# Substitutions in a nanobody designed against *Shewanella denitrificans* avidin/streptavidin

Target, avidin/streptavidin from *Shewanella denitrificans*: MAMAQELTAMSAWVNQDGSTLYINSINAQGELTGSYINRAAGFACQNSPYPVNGWVFGTAISFSTKWLNSVESCNSITSWSGFYINTGGQGKISTLWQLVVNGSSSPSQILKGQDVFSQTSA

Starting nanobody, numbered sequentially along its chain: EVQLVESGGGLVQAGGSLRLSCVASGITLSNETLAWYRQPPGNERDWVATIIFEFADYADSVKGRFTVSRDNAKNTLYLQMNSLEPEDTATYYCWDLSFDIWGQGTLVTVSS

A model of the two together, with the target as the first chain:
Amino acid sequence: MAMAQELTAMSAWVNQDGSTLYINSINAQGELTGSYINRAAGFACQNSPYPVNGWVFGTAISFSTKWLNSVESCNSITSWSGFYINTGGQGKISTLWQLVVNGSSSPSQILKGQDVFSQTSA
Amino acid sequence: EVQLVESGGGLVQAGGSLRLSCVASGITLSNETLAWYRQPPGNERDWVATIIFEFADYADSVKGRFTVSRDNAKNTLYLQMNSLEPEDTATYYCWDLSFDIWGQGTLVTVSS
Repeated sequence: MAMAQELTAMSAWVNQDGSTLYINSINAQGELTGSYINRAAGFACQNSPYPVNGWVFGTAISFSTKWLNSVESCNSITSWSGFYINTGGQGKISTLWQLVVNGSSSPSQILKGQDVFSQTSA
Repeated sequence: EVQLVESGGGLVQAGGSLRLSCVASGITLSNETLAWYRQPPGNERDWVATIIFEFADYADSVKGRFTVSRDNAKNTLYLQMNSLEPEDTATYYCWDLSFDIWGQGTLVTVSS
């Protein structure tokens, strides 16, 4: 049984592709704000941060970004849904994500995948 | 009104150092995601560095030479640039994610 360690604000999380989720704040209602830096190969909007909003409820977490800023816009939204666990003393957030391009008209156009984030230090 | 104002640019010889400042008004920088970008003459804007809390990240071309930091008491973002090279010549901009705003830029010219 994994020992629950609360997801804390002001934390950074790197996934299997080198992309980083920064959790800036989690308020008393579980509302999450942060930023996301994409480094996944094959997707544009790299190296610039995008705003993240979402929710934390115990170990459950969801967050989304609209890939729009004045640096680069990729005309899409990604949402992640997942959970936090601490296994072997290392915190991880395991997620399923969906990416929807503006102008999609069929569920078959929704892209999906998995991202696993490991907590990183400054 | 939220504003970012860069300063500290100028002419410097290769191998030299400069410290750029970005002073913010209308926003408290302490928990913001902030970045430095640069636009070399005749080229597109390139990412230089990002700072989020105590975390900093850098473009490969500047790692080890540039350091991004912030002074919360002065509401100011800094870019310390060391070992400057002619290819570092650019207009440098600071950028805030939350408001998606840019400063007006400060010109850095590195002579050989």

Every structure and every effect on binding described here is computed, not measured.

## Variant 1

Q: What does Leu97→Phe do in the binder's CDR3?

A: It ranks better than the start and becomes the best design so far. Like leucine, phenylalanine lies against target Ser35, Pro49, Tyr50 and Pro51. Its broad ring may cover this proline-rich patch more fully, outweighing a lost hydrogen bond between binder Thr33 and target Ser35.

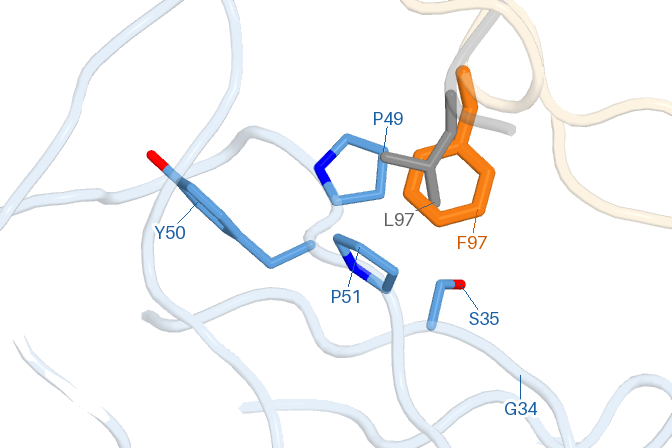
Leu97→Phe, with the old side chain gray, the new one orange, and target Ser35, Pro49, Tyr50 and Pro51 blue. Throughout, dashed lines are the polar contacts of just the one model drawn; some don't hold up in repeat predictions, and the text doesn't count them.

## Variant 2

Q: How does Thr33→Trp fare in CDR1?

A: The calculation strongly disfavors it. Threonine rests against target Pro49, whereas the tryptophan variant cannot be placed reliably. There may be too little room for an indole ring.

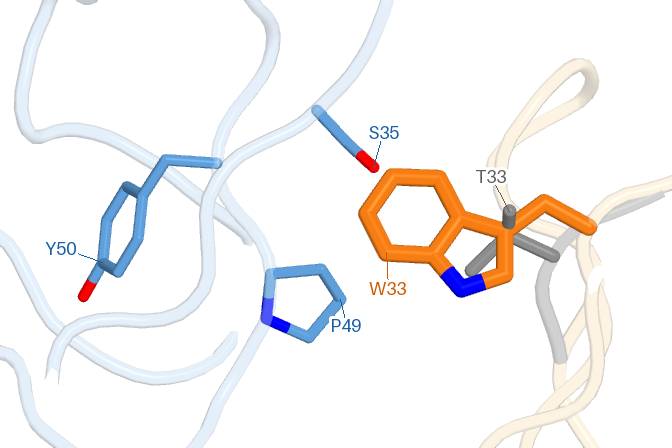
Thr33→Trp beside target Ser35, Pro49 and Tyr50.

## Variant 3

Q: What follows from Ile52→Phe in CDR2?

A: The variant is predicted to bind more weakly. Isoleucine touches target Tyr22, and phenylalanine also reaches Met10 and Asn24. Despite gains elsewhere, binder Phe53 loses target Ile23 and Asn24, and binder Phe55 loses target Tyr22. The added ring appears to crowd its neighbors.

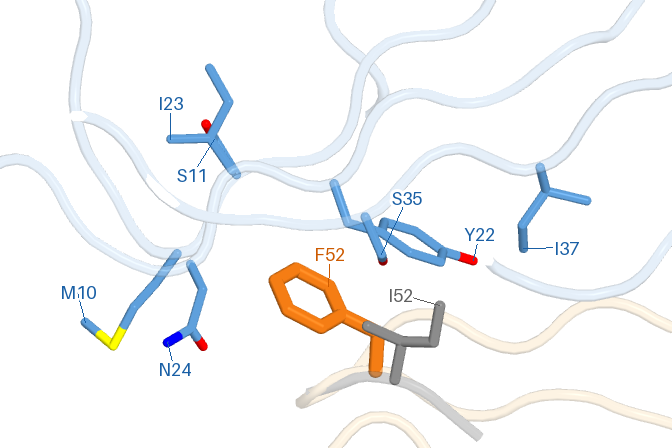
Ile52→Phe near target Met10, Tyr22, Ile23 and Asn24.

## Variant 4

Q: What is the effect of Asp57→Val in CDR2?

A: It is predicted to be severely damaging. Aspartate forms a salt bridge with target Arg39, which uncharged valine cannot do. No dependable binding arrangement emerges, suggesting that the charge pair helps position the loop.

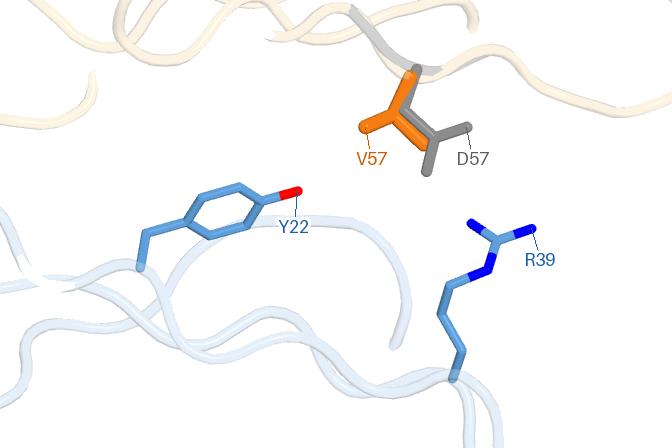
Asp57→Val beside target Tyr22 and Arg39.

## Variant 5

Q: Where does Phe55→Leu, in CDR2, rank?

A: It ranks far worse than the best design so far. Phenylalanine spans target Ala12, Tyr22 and the chain's end, Thr120 to Ala122. With leucine, the binder's placement is uncertain, so hydrophobicity alone probably cannot replace the flat ring.

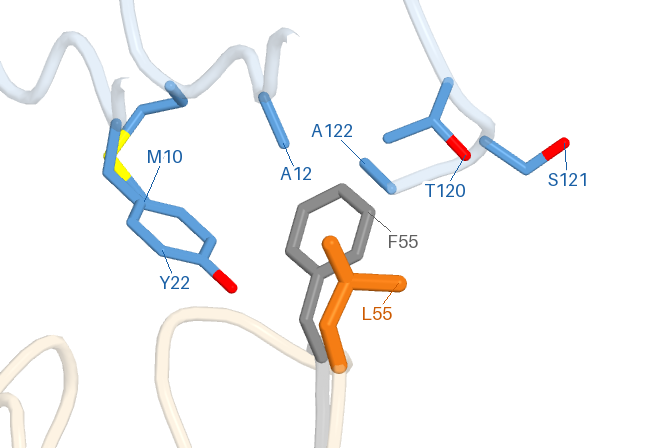
Phe55→Leu among target Ala12, Tyr22, Thr120, Ser121 and Ala122.

## Variant 6

Q: What happens with Phe53→Thr + Asp57→Leu in CDR2?

A: The pair is heavily disfavored by the calculation, which settles on no clear complex. It removes both the ring lying on target Met10, Tyr22, Ile23 and Asn24 and the charge facing target Arg39. Either loss could be responsible.

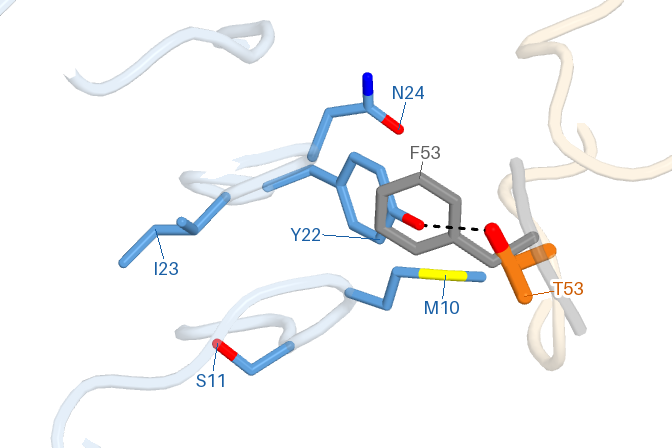
Phe53→Thr with target Met10, Tyr22, Ile23 and Asn24.

## Variant 7

Q: What does Asn31→Lys do in CDR1?

A: It is predicted to be tolerated, ranking about the same, and is not kept. Asparagine only grazes target Met10 and Asn24, and lysine finds no lasting partner, so little seems to depend on this side chain.

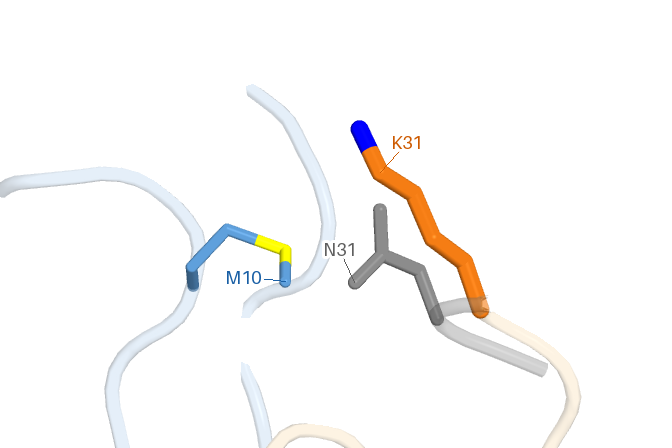
Asn31→Lys near target Met10.

## Variant 8

Q: How does Asp57→Phe fare in CDR2?

A: This variant ranks far worse and has no trustworthy modelled position on the target. Although target Tyr22 is nearby, an aromatic ring apparently cannot make up for the salt bridge to target Arg39.

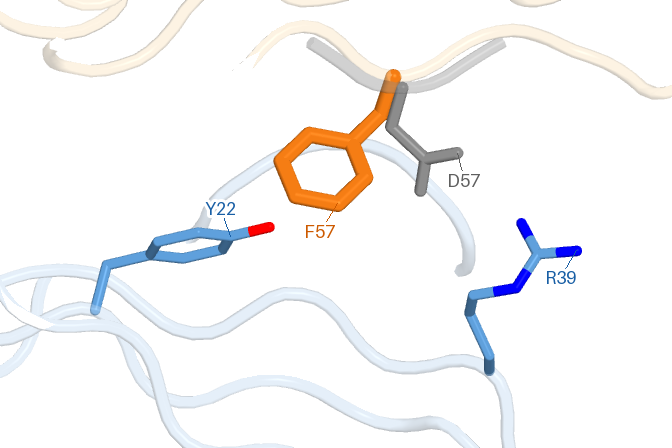
Asp57→Phe beside target Tyr22 and Arg39.

## Variant 9

Q: What comes of Phe97→Val in CDR3?

A: Weaker binding is predicted. Valine retains target Pro49, Tyr50 and Pro51 but no longer reaches Ser35. CDR1 gains hydrogen bonds, yet binder Trp47 leaves target Asn47, and binder Trp95 loses its hydrogen bond to target Ser70. Taken with leucine's result, this suggests that the patch prefers a large side chain.

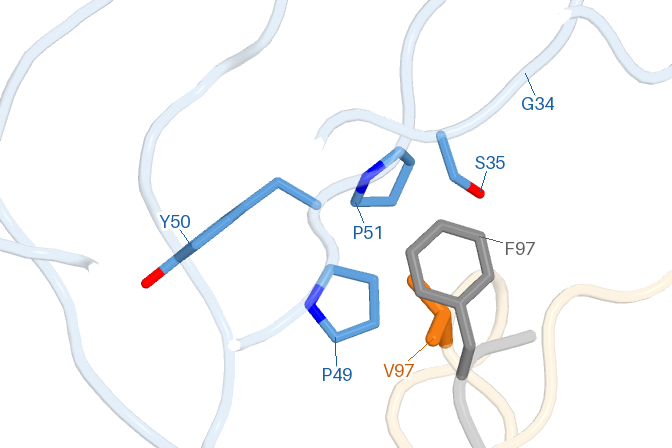
Phe97→Val with target Ser35, Pro49, Tyr50 and Pro51.

## Variant 10

Q: What is the outcome of Phe53→Tyr + Asp100→Tyr, in CDR2 and CDR3?

A: Together they are predicted to be very damaging, leaving the complex poorly defined. One adds a hydroxyl to the ring beside target Met10 and Ile23. The other replaces an acid hydrogen-bonded to target Ser70 with a bulky ring. Their effects cannot be separated.

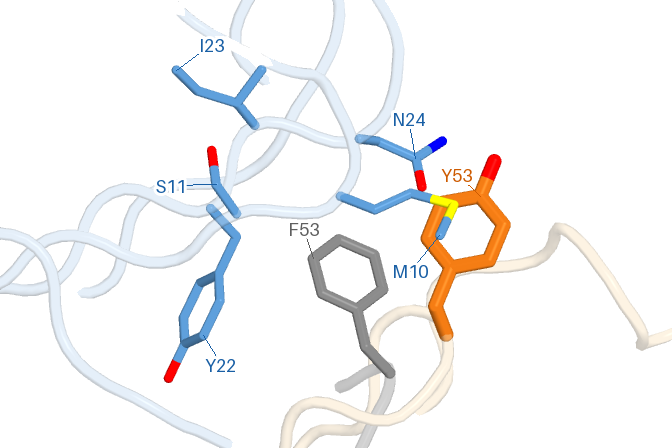
Phe53→Tyr near target Met10, Tyr22, Ile23 and Asn24.

## Variant 11

Q: Where does Ile52→Val, in CDR2, rank?

A: It ranks better and is carried forward. Valine keeps the contact with target Tyr22, and the unchanged contacts offer no explanation. Since phenylalanine is disfavored here, a smaller side chain may let the neighboring binder rings settle more easily.

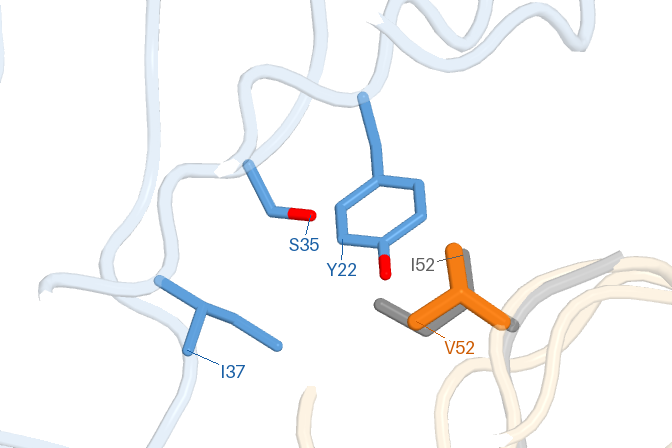
Ile52→Val beside target Tyr22, Ser35 and Ile37.

## Variant 12

Q: What is the effect of Ala56→Thr in CDR2?

A: The calculation favors it, and it joins the best design so far. Neither residue makes sustained contact with the target, so contacts do not explain the gain. An influence on loop shape is possible.

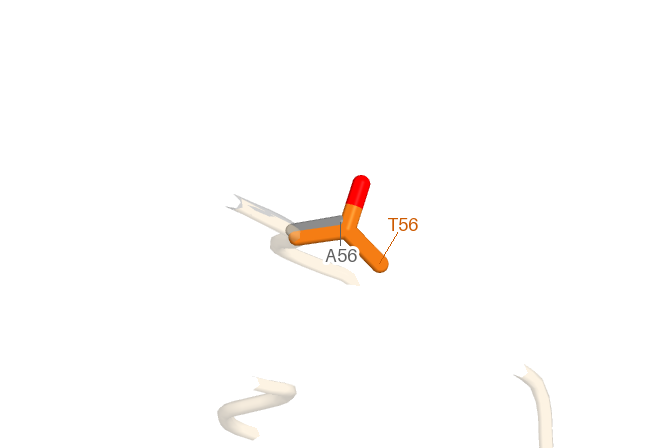
Ala56→Thr, with no target residue close enough to draw.

## Variant 13

Q: How does Phe53→Asn + Trp95→Leu fare, in CDR2 and CDR3?

A: It is predicted to bind much more weakly. Asparagine keeps target Met10 and hydrogen-bonds to Asn24 but gives up Ile23. Tryptophan lies against target Pro49, Asn69 and Val71 and hydrogen-bonds to Ser70, whereas leucine merely brushes Ser70 and Val71. Binder Phe97 also loses most of its patch. Packing thins in both loops, so neither substitution can be singled out.

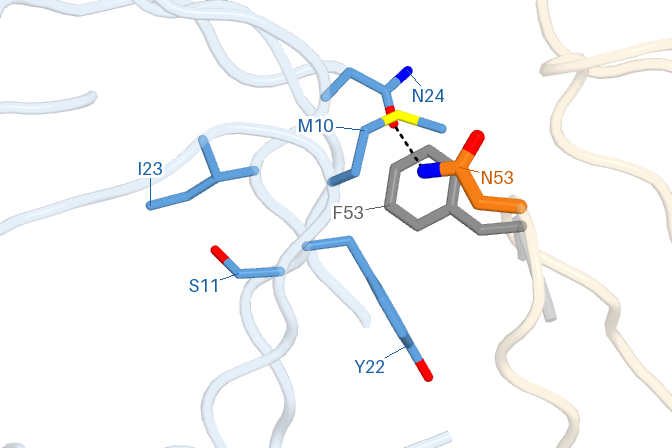
Phe53→Asn with target Met10, Ile23 and Asn24.

## Variant 14

Q: What happens with Leu29→Ile + Asp57→Glu, in CDR1 and CDR2?

A: The variant is predicted to bind more tightly, and both substitutions are kept. Glutamate preserves the salt bridge to target Arg39 and, with its longer side chain, also touches and hydrogen-bonds to target Tyr22. That is a plausible source of the gain, although binder position 29, without a stable target contact before or after, could contribute indirectly.

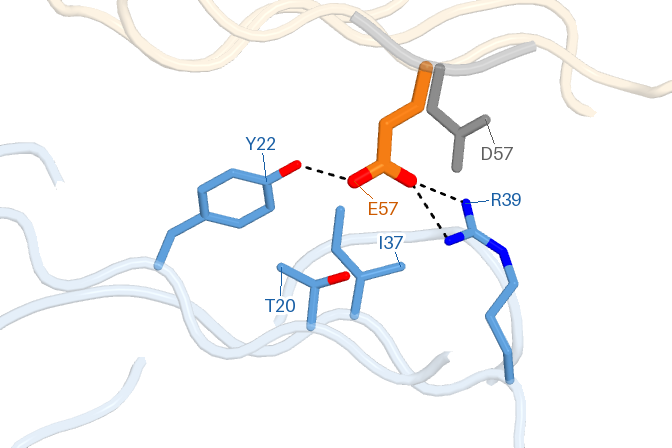
Asp57→Glu among target Thr20, Tyr22, Ile37 and Arg39.

## Variant 15

Q: What follows from Phe53→Met + Trp95→Leu, in CDR2 and CDR3?

A: The pair ranks worse. Methionine retains the ring's target partners, Met10, Tyr22, Ile23 and Asn24, but leucine again only skims target Ser70 and Val71. Binder Phe97 trades target Ser35 and Tyr50 for Ser48 and Val71. Losing tryptophan's broad surface and hydrogen bond may be the main cost, though no variant isolates it.

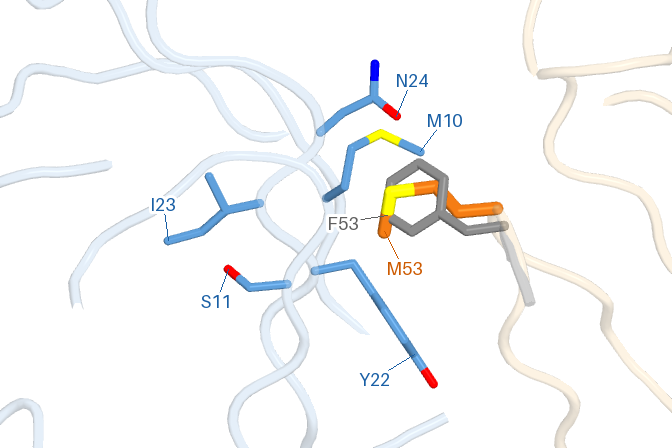
Phe53→Met near target Met10, Tyr22, Ile23 and Asn24.

## Variant 16

Q: What does Asp100→Asn do in CDR3?

A: It is strongly disfavored by the calculation. Aspartate sits against target Asn69 and Ser70, hydrogen-bonding to the serine's backbone and side chain. Asparagine keeps only the side-chain bond, and binder Trp95 loses target Val71. The loop probably suits a carboxylate, whose oxygens both accept hydrogen bonds, better than an amide.

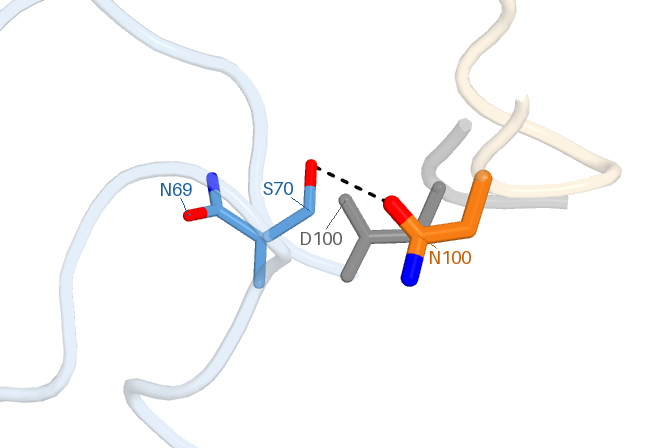
Asp100→Asn beside target Asn69 and Ser70.

## The final design

The best design overall is variant 14, which ranks far better than the start and carries Leu29→Ile + Ile52→Val + Ala56→Thr + Asp57→Glu + Leu97→Phe.

Its sequence: EVQLVESGGGLVQAGGSLRLSCVASGITISNETLAWYRQPPGNERDWVATIVFEFTEYADSVKGRFTVSRDNAKNTLYLQMNSLEPEDTATYYCWDFSFDIWGQGTLVTVSS

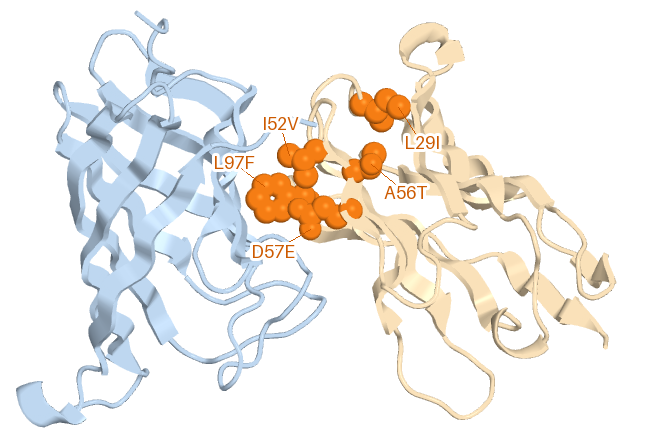
The final complex, with the target pale blue, the binder pale orange and the side chains that differ from the start as orange spheres.

## What this target wants from a binder

In CDR2, the predictions favor a compact Val52 beside Phe53 and Phe55, whose rings cover the surface around target Tyr22. Binder position 57 appears to need an acid for target Arg39, and glutamate also reaches target Tyr22. Binder Thr56 is favored without an evident contact.

In CDR3, they favor Phe97 on the target's Pro49 to Pro51 patch and Asp100 at target Ser70, probably along with binder Trp95. The binder's framework completes the modelled interface: Tyr37 and Trp102 meet target Val71, and its Trp47 meets target Asn47.

The calculation disfavors bulky rings at binder positions 33 and 52, smaller aliphatic residues at 55 and 97, and removal of the negative charge at 57 or 100, even by a change as modest as Asp100→Asn.